# Shaping a nanobody against FlgN

The target is FlgN, a flagellar protein, here from a bacterium of the PVC group. The sequence used may cover just one domain.

Target sequence: MSPALADLEMILRQLVAEHEKLLAQLQRQLDAMRALDLAGMQAASRLQEATRMRIASLESRRRLLAGRLAGSLRSTVPPTLAQLAEAHPQRRAVLLALRQDLTALIEQVRLRAAVAAKLAAGVLGYLNTVVRVLAGAVEQSGTYTKQGIPRVTARIGAMEAVG

The binder is a 117-residue nanobody, numbered sequentially along its chain rather than by an antibody scheme.

Starting sequence: QVQLQESGGGLVQAGGSLRLSCKASGISSSSNHMTWYRQAPGKERELVALITSDDITFTVDSVKGRFTISRDNVQNTVYLEMNNLKPEDTAVYYCNARDIRTGGAYWGQGTQVTVSS

Predicted complex (target, then binder):
């Protein structure tokens, strides 16, 4: 087995492991979103960002290895895993199993990310509605606290020491 | 040598419960992602549930709320608690361990679960 193919198989195995982690982190984020647990949402988002950065690094290395393997196959286009499996019969079962596992995990990640996006949009839409309602009341003060409480009470207290 | 041994399968009525076990030897279940897959006759193997090395869990939508994955690090065993079983849950259930550093994977031999209507 060529060193480049061995390295590619290792990268694919690591990509599977990172996508398993990402899938679990997305589920944790969805649970936090449904519970309106903002601290949990932020923690889950930070963990996901770290995992996505590792995936991006692994994908960059995968592309370099695919380019090297294209050269060894006398091809100007990076080969697919199916093409590599055809070219390397002794590794076909391993490569196709890795492709299947990775494809299934990516699909689950995509589905969970889509649900998370819908939940986030729903929460944002609710908050925008609350802000628009409070903006009618807050036009008298023009501000919010960072907890979303209008400063109208604080302004009235400070200003109305005169009146 | 790394070995994964599934147990706890069998025949059960629809609506019933089973708990599958996957005892690991030669590896620590806490240093691996542990996953349950299932394969029904004539179908491809499908993901059911996973637990990461740091105990974050995931279950697929078709079994969410019915199946729970857990781990006992003292016994080096991963469990799949299956409740409200349906005939479509009939399959061979496989345990998988994936090393968190290398991504190398080990598979058990499988345990049959049969849910009668």
């Amino acid at each position: 087995m060529s060193p480049a193919l061995a390295d590619l198989e290792m990268i694919l195995r690591q990509l599977v492991a990172e996508h398993e982690k990402l899938l679990a982190q997305l589920q944790r984020q969805l649970d936090a979103m449904r519970a309106l647990d903002l601290a949990g949402m932020q923690a889950a988002s930070r963990l996901q960002e770290a995992t996505r950065m590792r995936i991006a690094s692994l994908e960059s290395r995968r592309r370099l290895l695919a380019g090297r393997l294209a050269g060894s196959l006398r091809s100007t286009v990076p080969p697919t895993l199916a093409q590599l499996a055809e070219a390397h019969p002794q590794r076909r079962a391993v490569l196709l199993a890795l492709r299947q596992d990775l494809t299934a995990l990516i699909e689950q990640v995509r589905l969970r990310a889509a649900v998370a996006a819908k939940l986030a949009a729903g929460v944002l839409g609710y908050l925008n509605t609350v802000v628009r309602v409070l903006a009618g009341a807050v036009e008298q003060s023009g501000t919010y606290t960072k907890q979303g409480i209008p400063r109208v009470t604080a302004r009235i207290g400070a200003m109305e020491a005169v009146g | 040598q790394v070995q994964l041994q599934e147990s706890g399968g069998g025949l059960v009525q629809a609506g019933g419960s089973l708990r599958l076990s996957c005892k690991a030897s030669g590896i620590s279940s806490s240093s691996n992602h542990m996953t349950w897959y299932r394969q029904a006759p004539g179908k491809e193997r499908e993901l059911v549930a996973l637990i990461t090395s740091d105990d974050i869990t995931f279950t697929v939508d078709s079994v969410k709320g019915r199946f729970t994955i857990s781990r006992d690090n003292v016994q080096n065993t991963v469990y799949l608690e299956m409740n409200n079983l349906k005939p479509e849950d009939t399959a061979v259930y496989y345990c998988n361990a994936r090393d968190i550093r290398t991504g190398g994977a080990y598979w058990g031999q499988g345990t049959q679960v049969t849910v009668s209507s």

The site is helical. One stretch of the target presents Ala17, Glu20, Leu23, Ala24 and Arg28, while another contributes Asp101 and Arg112. All structures and changes in binding described here are computed, not measured. Each variant is compared with its parent, the best design up to that point.

## CDR1 and CDR2 around Glu20 and Ala24

The first substitution is Leu50Phe, in CDR2, where the binder's leucine rests against the target's Glu20. According to the structural model, it decreases binding, so the parent stays. The ring lies against the target's Leu23 and Ala24 instead of Glu20, which suggests it is too bulky to sit where leucine does.

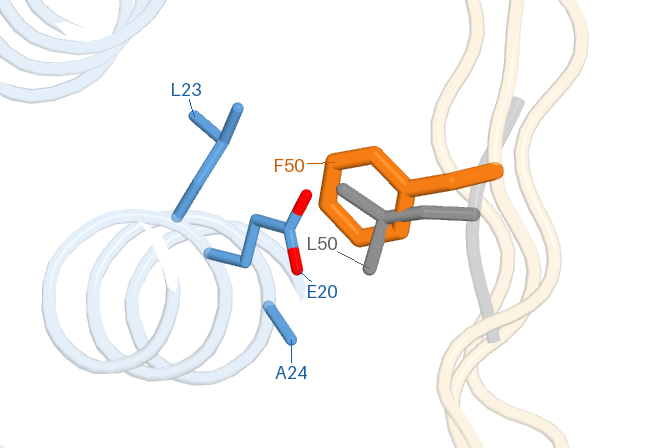
Leu50Phe beside the target's Glu20, Leu23 and Ala24, with the old side chain gray, the new one orange and target residues blue. Dashes in these pictures mark polar contacts in a single prediction; a bond that most other predictions lack is treated as absent in the text.

His33Arg changes a CDR1 residue that touches the target's Ala17, Glu20 and Lys21 and hydrogen-bonds to Glu20. The model reports greatly impaired binding, and the variant is dropped. Arginine forms salt bridges with the target's Glu20 and Asp101, but the nanobody adopts a different pose. The long side chain probably cannot fit the original arrangement, however suitable its charge.

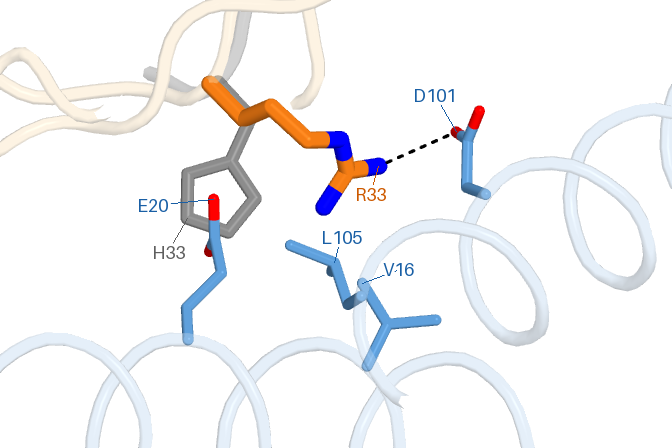
His33Arg with the target's Val16, Glu20, Asp101 and Leu105, the old binder laid onto the new pose.

In CDR2, Ile56Leu reshapes a side chain lying on the target's Ala24 and Arg28. If the binder takes it on, engagement is expected to be enhanced, and this variant becomes the parent. Leucine keeps both contacts and adds the target's Gln25, while the binder's His33 gains a hydrogen bond to the backbone of Ala17. Branching farther from the backbone seems to let the same atoms cover more of the helix.

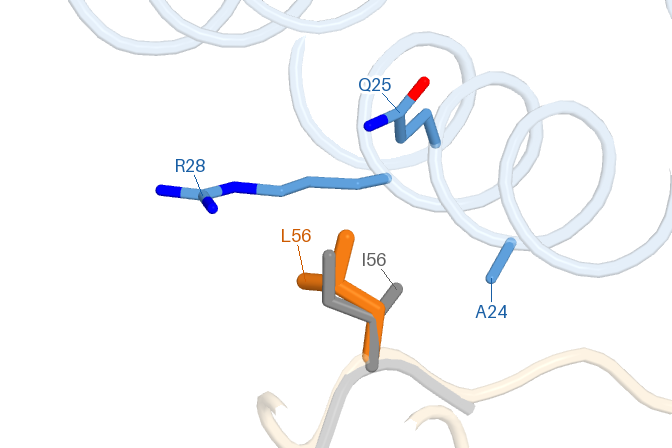
Ile56Leu with the target's Ala24, Gln25 and Arg28.

## CDR3 near Gln14, and the CDR2 side chains

Ile100Thr alters a CDR3 residue that only grazes the target's Ala17. The model leaves binding essentially unaffected, and the parent is kept. Threonine is just as peripheral, which may explain the indifference. The salt bridge from the binder's Arg98 to the target's Asp101 disappears at no evident cost.

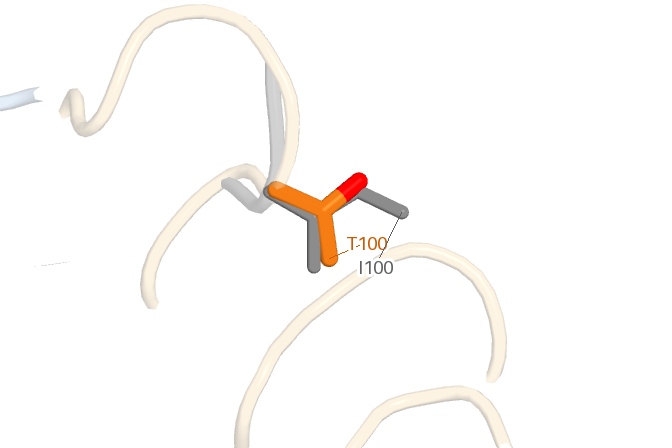
Ile100Thr, with no target residue near enough to be drawn.

Leu56Phe comes paired with Thr102Leu. The binder's Leu56 covers the target's Ala24, Gln25 and Arg28, while Thr102 in CDR3 brushes Met10, Arg13 and Gln14. The output is sharply impaired binding, so neither is kept. Phenylalanine retains only Arg28, and the binder's His33 loses its bond to Ala17. Position 102 stays marginal, making the ring the likelier cause, though the pair does not isolate it.

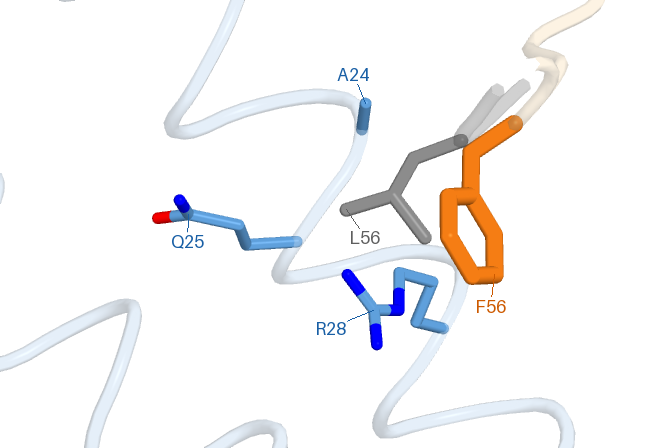
Leu56Phe with the target's Ala24, Gln25 and Arg28.

Leu50Ile and Arg101Val replace the binder's leucine on Glu20 and a CDR3 arginine that skims the target's Gln14. With both, predicted engagement is preserved, and the parent stands. Isoleucine touches the target's Glu20 and Leu23, and the valine backbone hydrogen-bonds to Gln14. Meanwhile, the binder's His33 stops packing on Glu20 and Arg98 loses its bridge to the target's Asp101. The gains and losses may simply cancel.

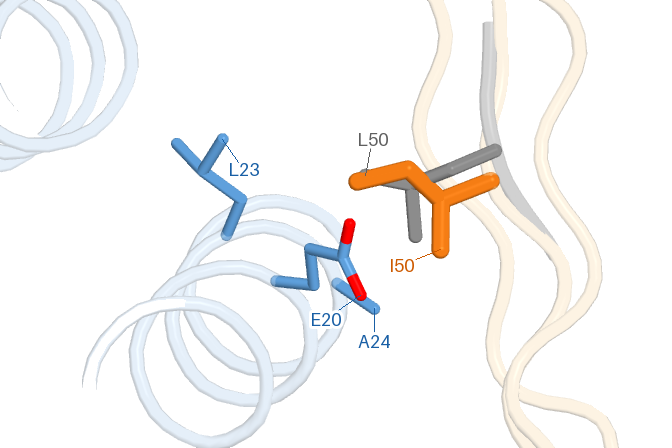
Leu50Ile with the target's Glu20, Leu23 and Ala24.

Arg101Glu reverses the charge of that same binder residue at the edge of Gln14. According to the model, binding is about the same, and the substitution is not adopted. Glutamate also hydrogen-bonds to the target's Gln14 through its backbone, so side-chain charge appears to matter little here.

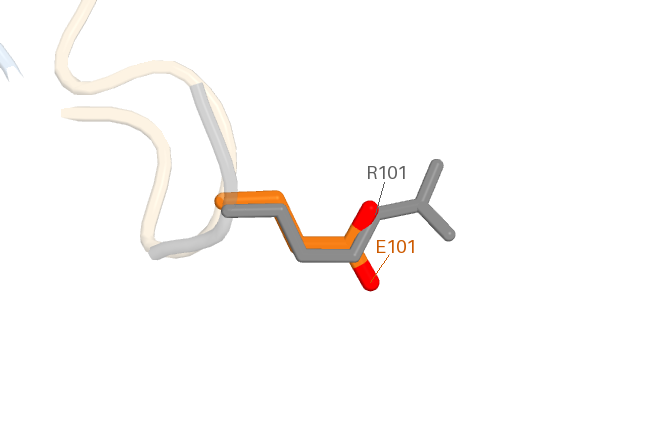
Arg101Glu, with no target residue within drawing range.

## The face spanning Val16 to Arg112

Phe58Glu is combined with Thr102Gln. The binder's Phe58, in CDR2, lies across the target's Leu23, Gln108 and Arg112, whereas Thr102 hardly reaches Met10, Arg13 and Gln14. Modelled binding is severely impaired, and both are discarded. No reliable pose emerges, so there are no new contacts to read. Glutamate might seem a natural partner for Arg112, but losing the ring's broad nonpolar surface plausibly costs more.

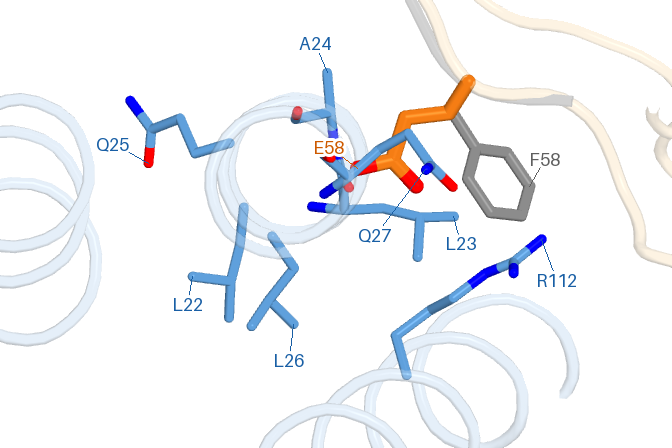
Phe58Glu near the target's Leu23, Gln27 and Arg112, the variant laid onto the earlier design's pose.

Leu50Arg puts a positive charge where the binder's leucine meets the target's Glu20. With this substitution, engagement is expected to be much weaker, and the parent remains. Arginine finds no stable contact and the pose shifts. The binder's His33 loses its bond to Ala17, Leu56 leaves Gln25, and Phe58 leaves Arg112. As with phenylalanine, the space seems ill suited to anything larger than leucine.

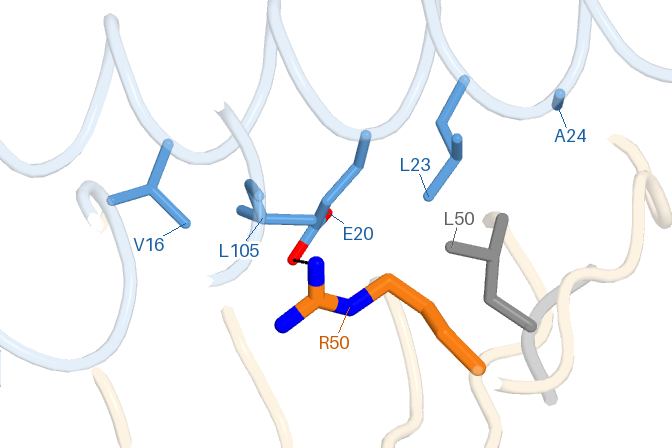
Leu50Arg with the target's Val16, Glu20, Leu23, Ala24 and Leu105.

Arg98Met and Gly103Lys both fall in CDR3. The binder's Arg98 rests on the target's Val16 and Ala17 and bridges to Glu20 and Asp101, while Gly103 is only loosely near Arg13, Gln14 and Ala17. The model shows a large decrease in binding, and the pair is dropped. It cannot place the nanobody with confidence. Methionine removes the charge that pairs with Glu20, and lysine adds bulk and positive charge near the target's Arg13, so either could be responsible.

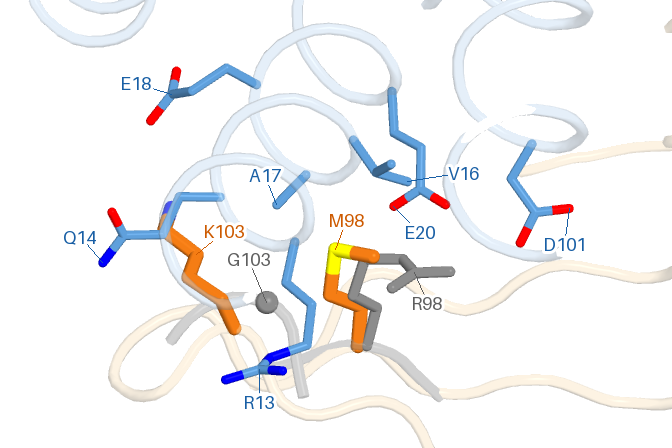
Arg98Met and Gly103Lys near the target's Arg13, Ala17, Glu20 and Asp101, the variant laid onto the earlier design's pose.

Leu56Ile restores the starting residue where leucine touches the target's Ala24, Gln25 and Arg28, and Arg101Pro accompanies it at the binder's light contact with Gln14. The prediction is heavily impaired binding, so the parent is retained. Isoleucine gives up Gln25, the binder's His33 trades its Ala17 contacts for a hydrogen bond to Glu20, and Arg98 loses the target's Asp101. The proline backbone does bond to Gln14. Undoing the earlier gain probably explains part of the drop, and proline may also constrain the loop.

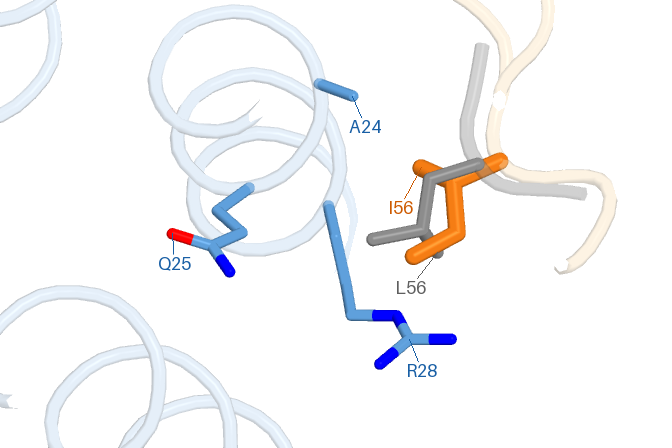
Leu56Ile with the target's Ala24, Gln25 and Arg28.

Leu56Phe is next paired with Arg98Glu, changing both the binder's contact with Ala24, Gln25 and Arg28 and its arginine facing Val16, Ala17, Glu20 and Asp101. Together they are predicted to impair engagement greatly, and neither is kept. The nanobody docks differently, with phenylalanine on the target's Gln42, Ala43 and Arg46 and glutamate bridging to Lys21 and Arg54. Repulsion from the acidic patch is a plausible cause, though the ring may contribute too.

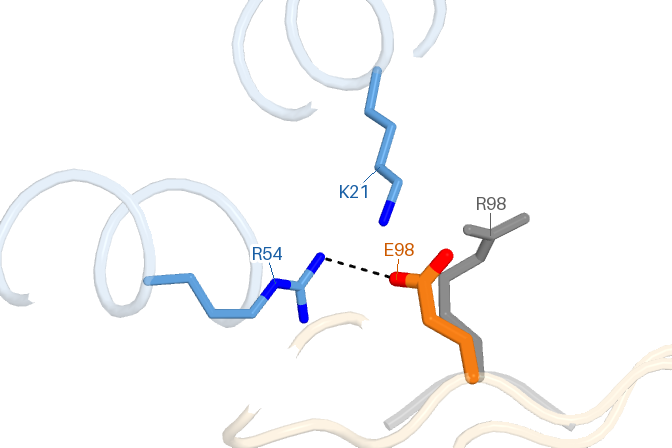
Arg98Glu with the target's Lys21 and Arg54, the old binder laid onto the new pose.

## CDR1, the Arg13 rim and the Leu23 patch

His33Asn arrives with Gly104Asp. The binder's His33 touches the target's Ala17 and Glu20 and bonds to the Ala17 backbone, while Gly104 in CDR3 has only a faint contact with Arg13. According to the model, the pair increases binding, and it becomes the parent. Asparagine hydrogen-bonds to both the Ala17 backbone and Glu20, and the binder's Ile100 now rests on Lys21. Aspartate remains at the margin by Arg13. The compact amide is an attractive explanation, but neither substitution is tested alone.

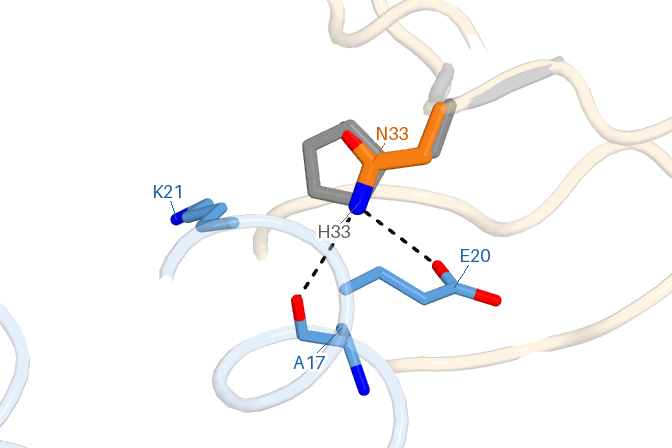
His33Asn with the target's Ala17, Glu20 and Lys21.

Thr102Ile adds nonpolar bulk where the binder skirts the target's Met10, Arg13 and Gln14. The model returns essentially unaltered binding, and the parent stays. Isoleucine only brushes Arg13 and Gln14, probably burying too little surface to matter.

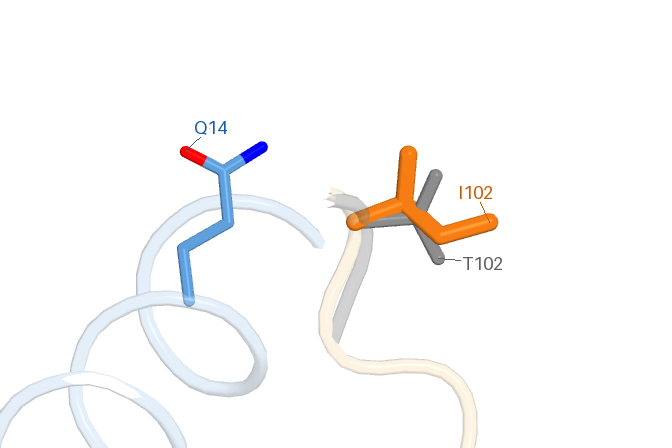
Thr102Ile with the target's Gln14.

Asp104Asn neutralizes the binder's aspartate on the fringe of the target's Arg13. If the binder takes it on, engagement is expected to be preserved, so aspartate stays. Asparagine forms a hydrogen bond to Arg13 without a net gain. This suggests the parent's advantage does not depend on a negative charge here.

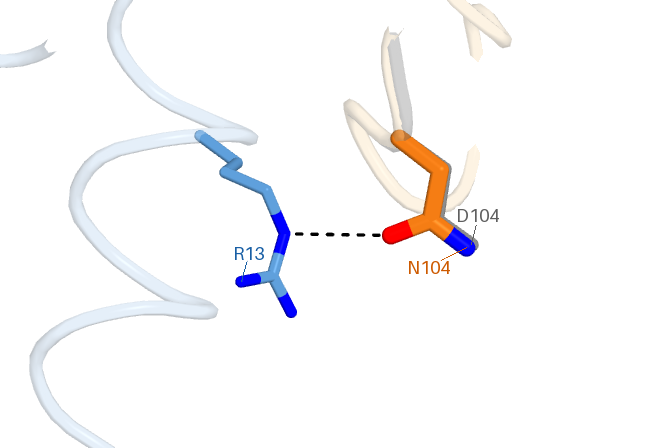
Asp104Asn with the target's Arg13.

Phe58Met and Asn96Glu replace the binder's ring on Leu23, Gln108 and Arg112 and a CDR3 asparagine just in reach of the target's Glu20. The model has binding falling steeply, and both are rejected. In a different pose, methionine touches the target's Val94 and glutamate has no consistent partner. Losing the flat ring and placing an acid near Glu20 are both plausible causes.

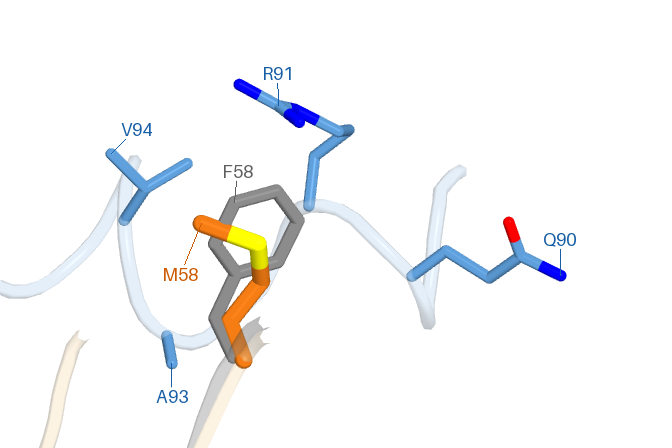
Phe58Met with the target's Gln90, Arg91, Ala93 and Val94, the old binder laid onto the new pose.

## The whole interface

The best design carries His33Asn, Ile56Leu and Gly104Asp. It is predicted to bind far better than the starting nanobody, and its interface is modelled with confidence.

Final sequence: QVQLQESGGGLVQAGGSLRLSCKASGISSSSNNMTWYRQAPGKERELVALITSDDLTFTVDSVKGRFTISRDNVQNTVYLEMNNLKPEDTAVYYCNARDIRTGDAYWGQGTQVTVSS

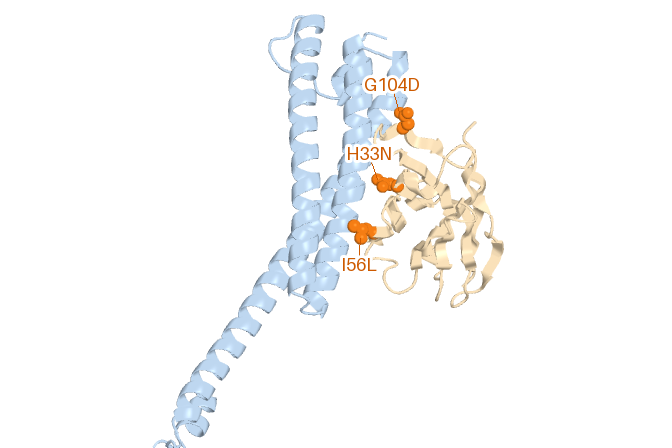
The final complex, with the target pale blue, the binder pale orange and the side chains that differ from the start as orange spheres.

Around the target's Ala17 and Glu20, the predictions favor a compact hydrogen-bonding residue at binder position 33, a leucine-sized aliphatic residue at 50, and arginine at 98 to pair with Glu20. They favor leucine at 56, across Ala24, Gln25 and Arg28, and phenylalanine at 58, across Leu23, Gln108 and Arg112. The case for keeping Arg98 and Phe58 rests on paired substitutions.

The binder's Arg45 also bridges to the target's Asp101, and its Asp61 and Thr59 backbone hold Arg112, though none of these is varied. Binder positions 100, 101, 102 and 104 tolerate the single substitutions tried, with no predicted gain.

The predictions argue against arginine at 33 or 50 and phenylalanine at 50. Less directly, they disfavor phenylalanine at 56 and acids facing Glu20. On this target, a side chain that fits the existing pose appears to count for more than one that merely offers the opposite charge.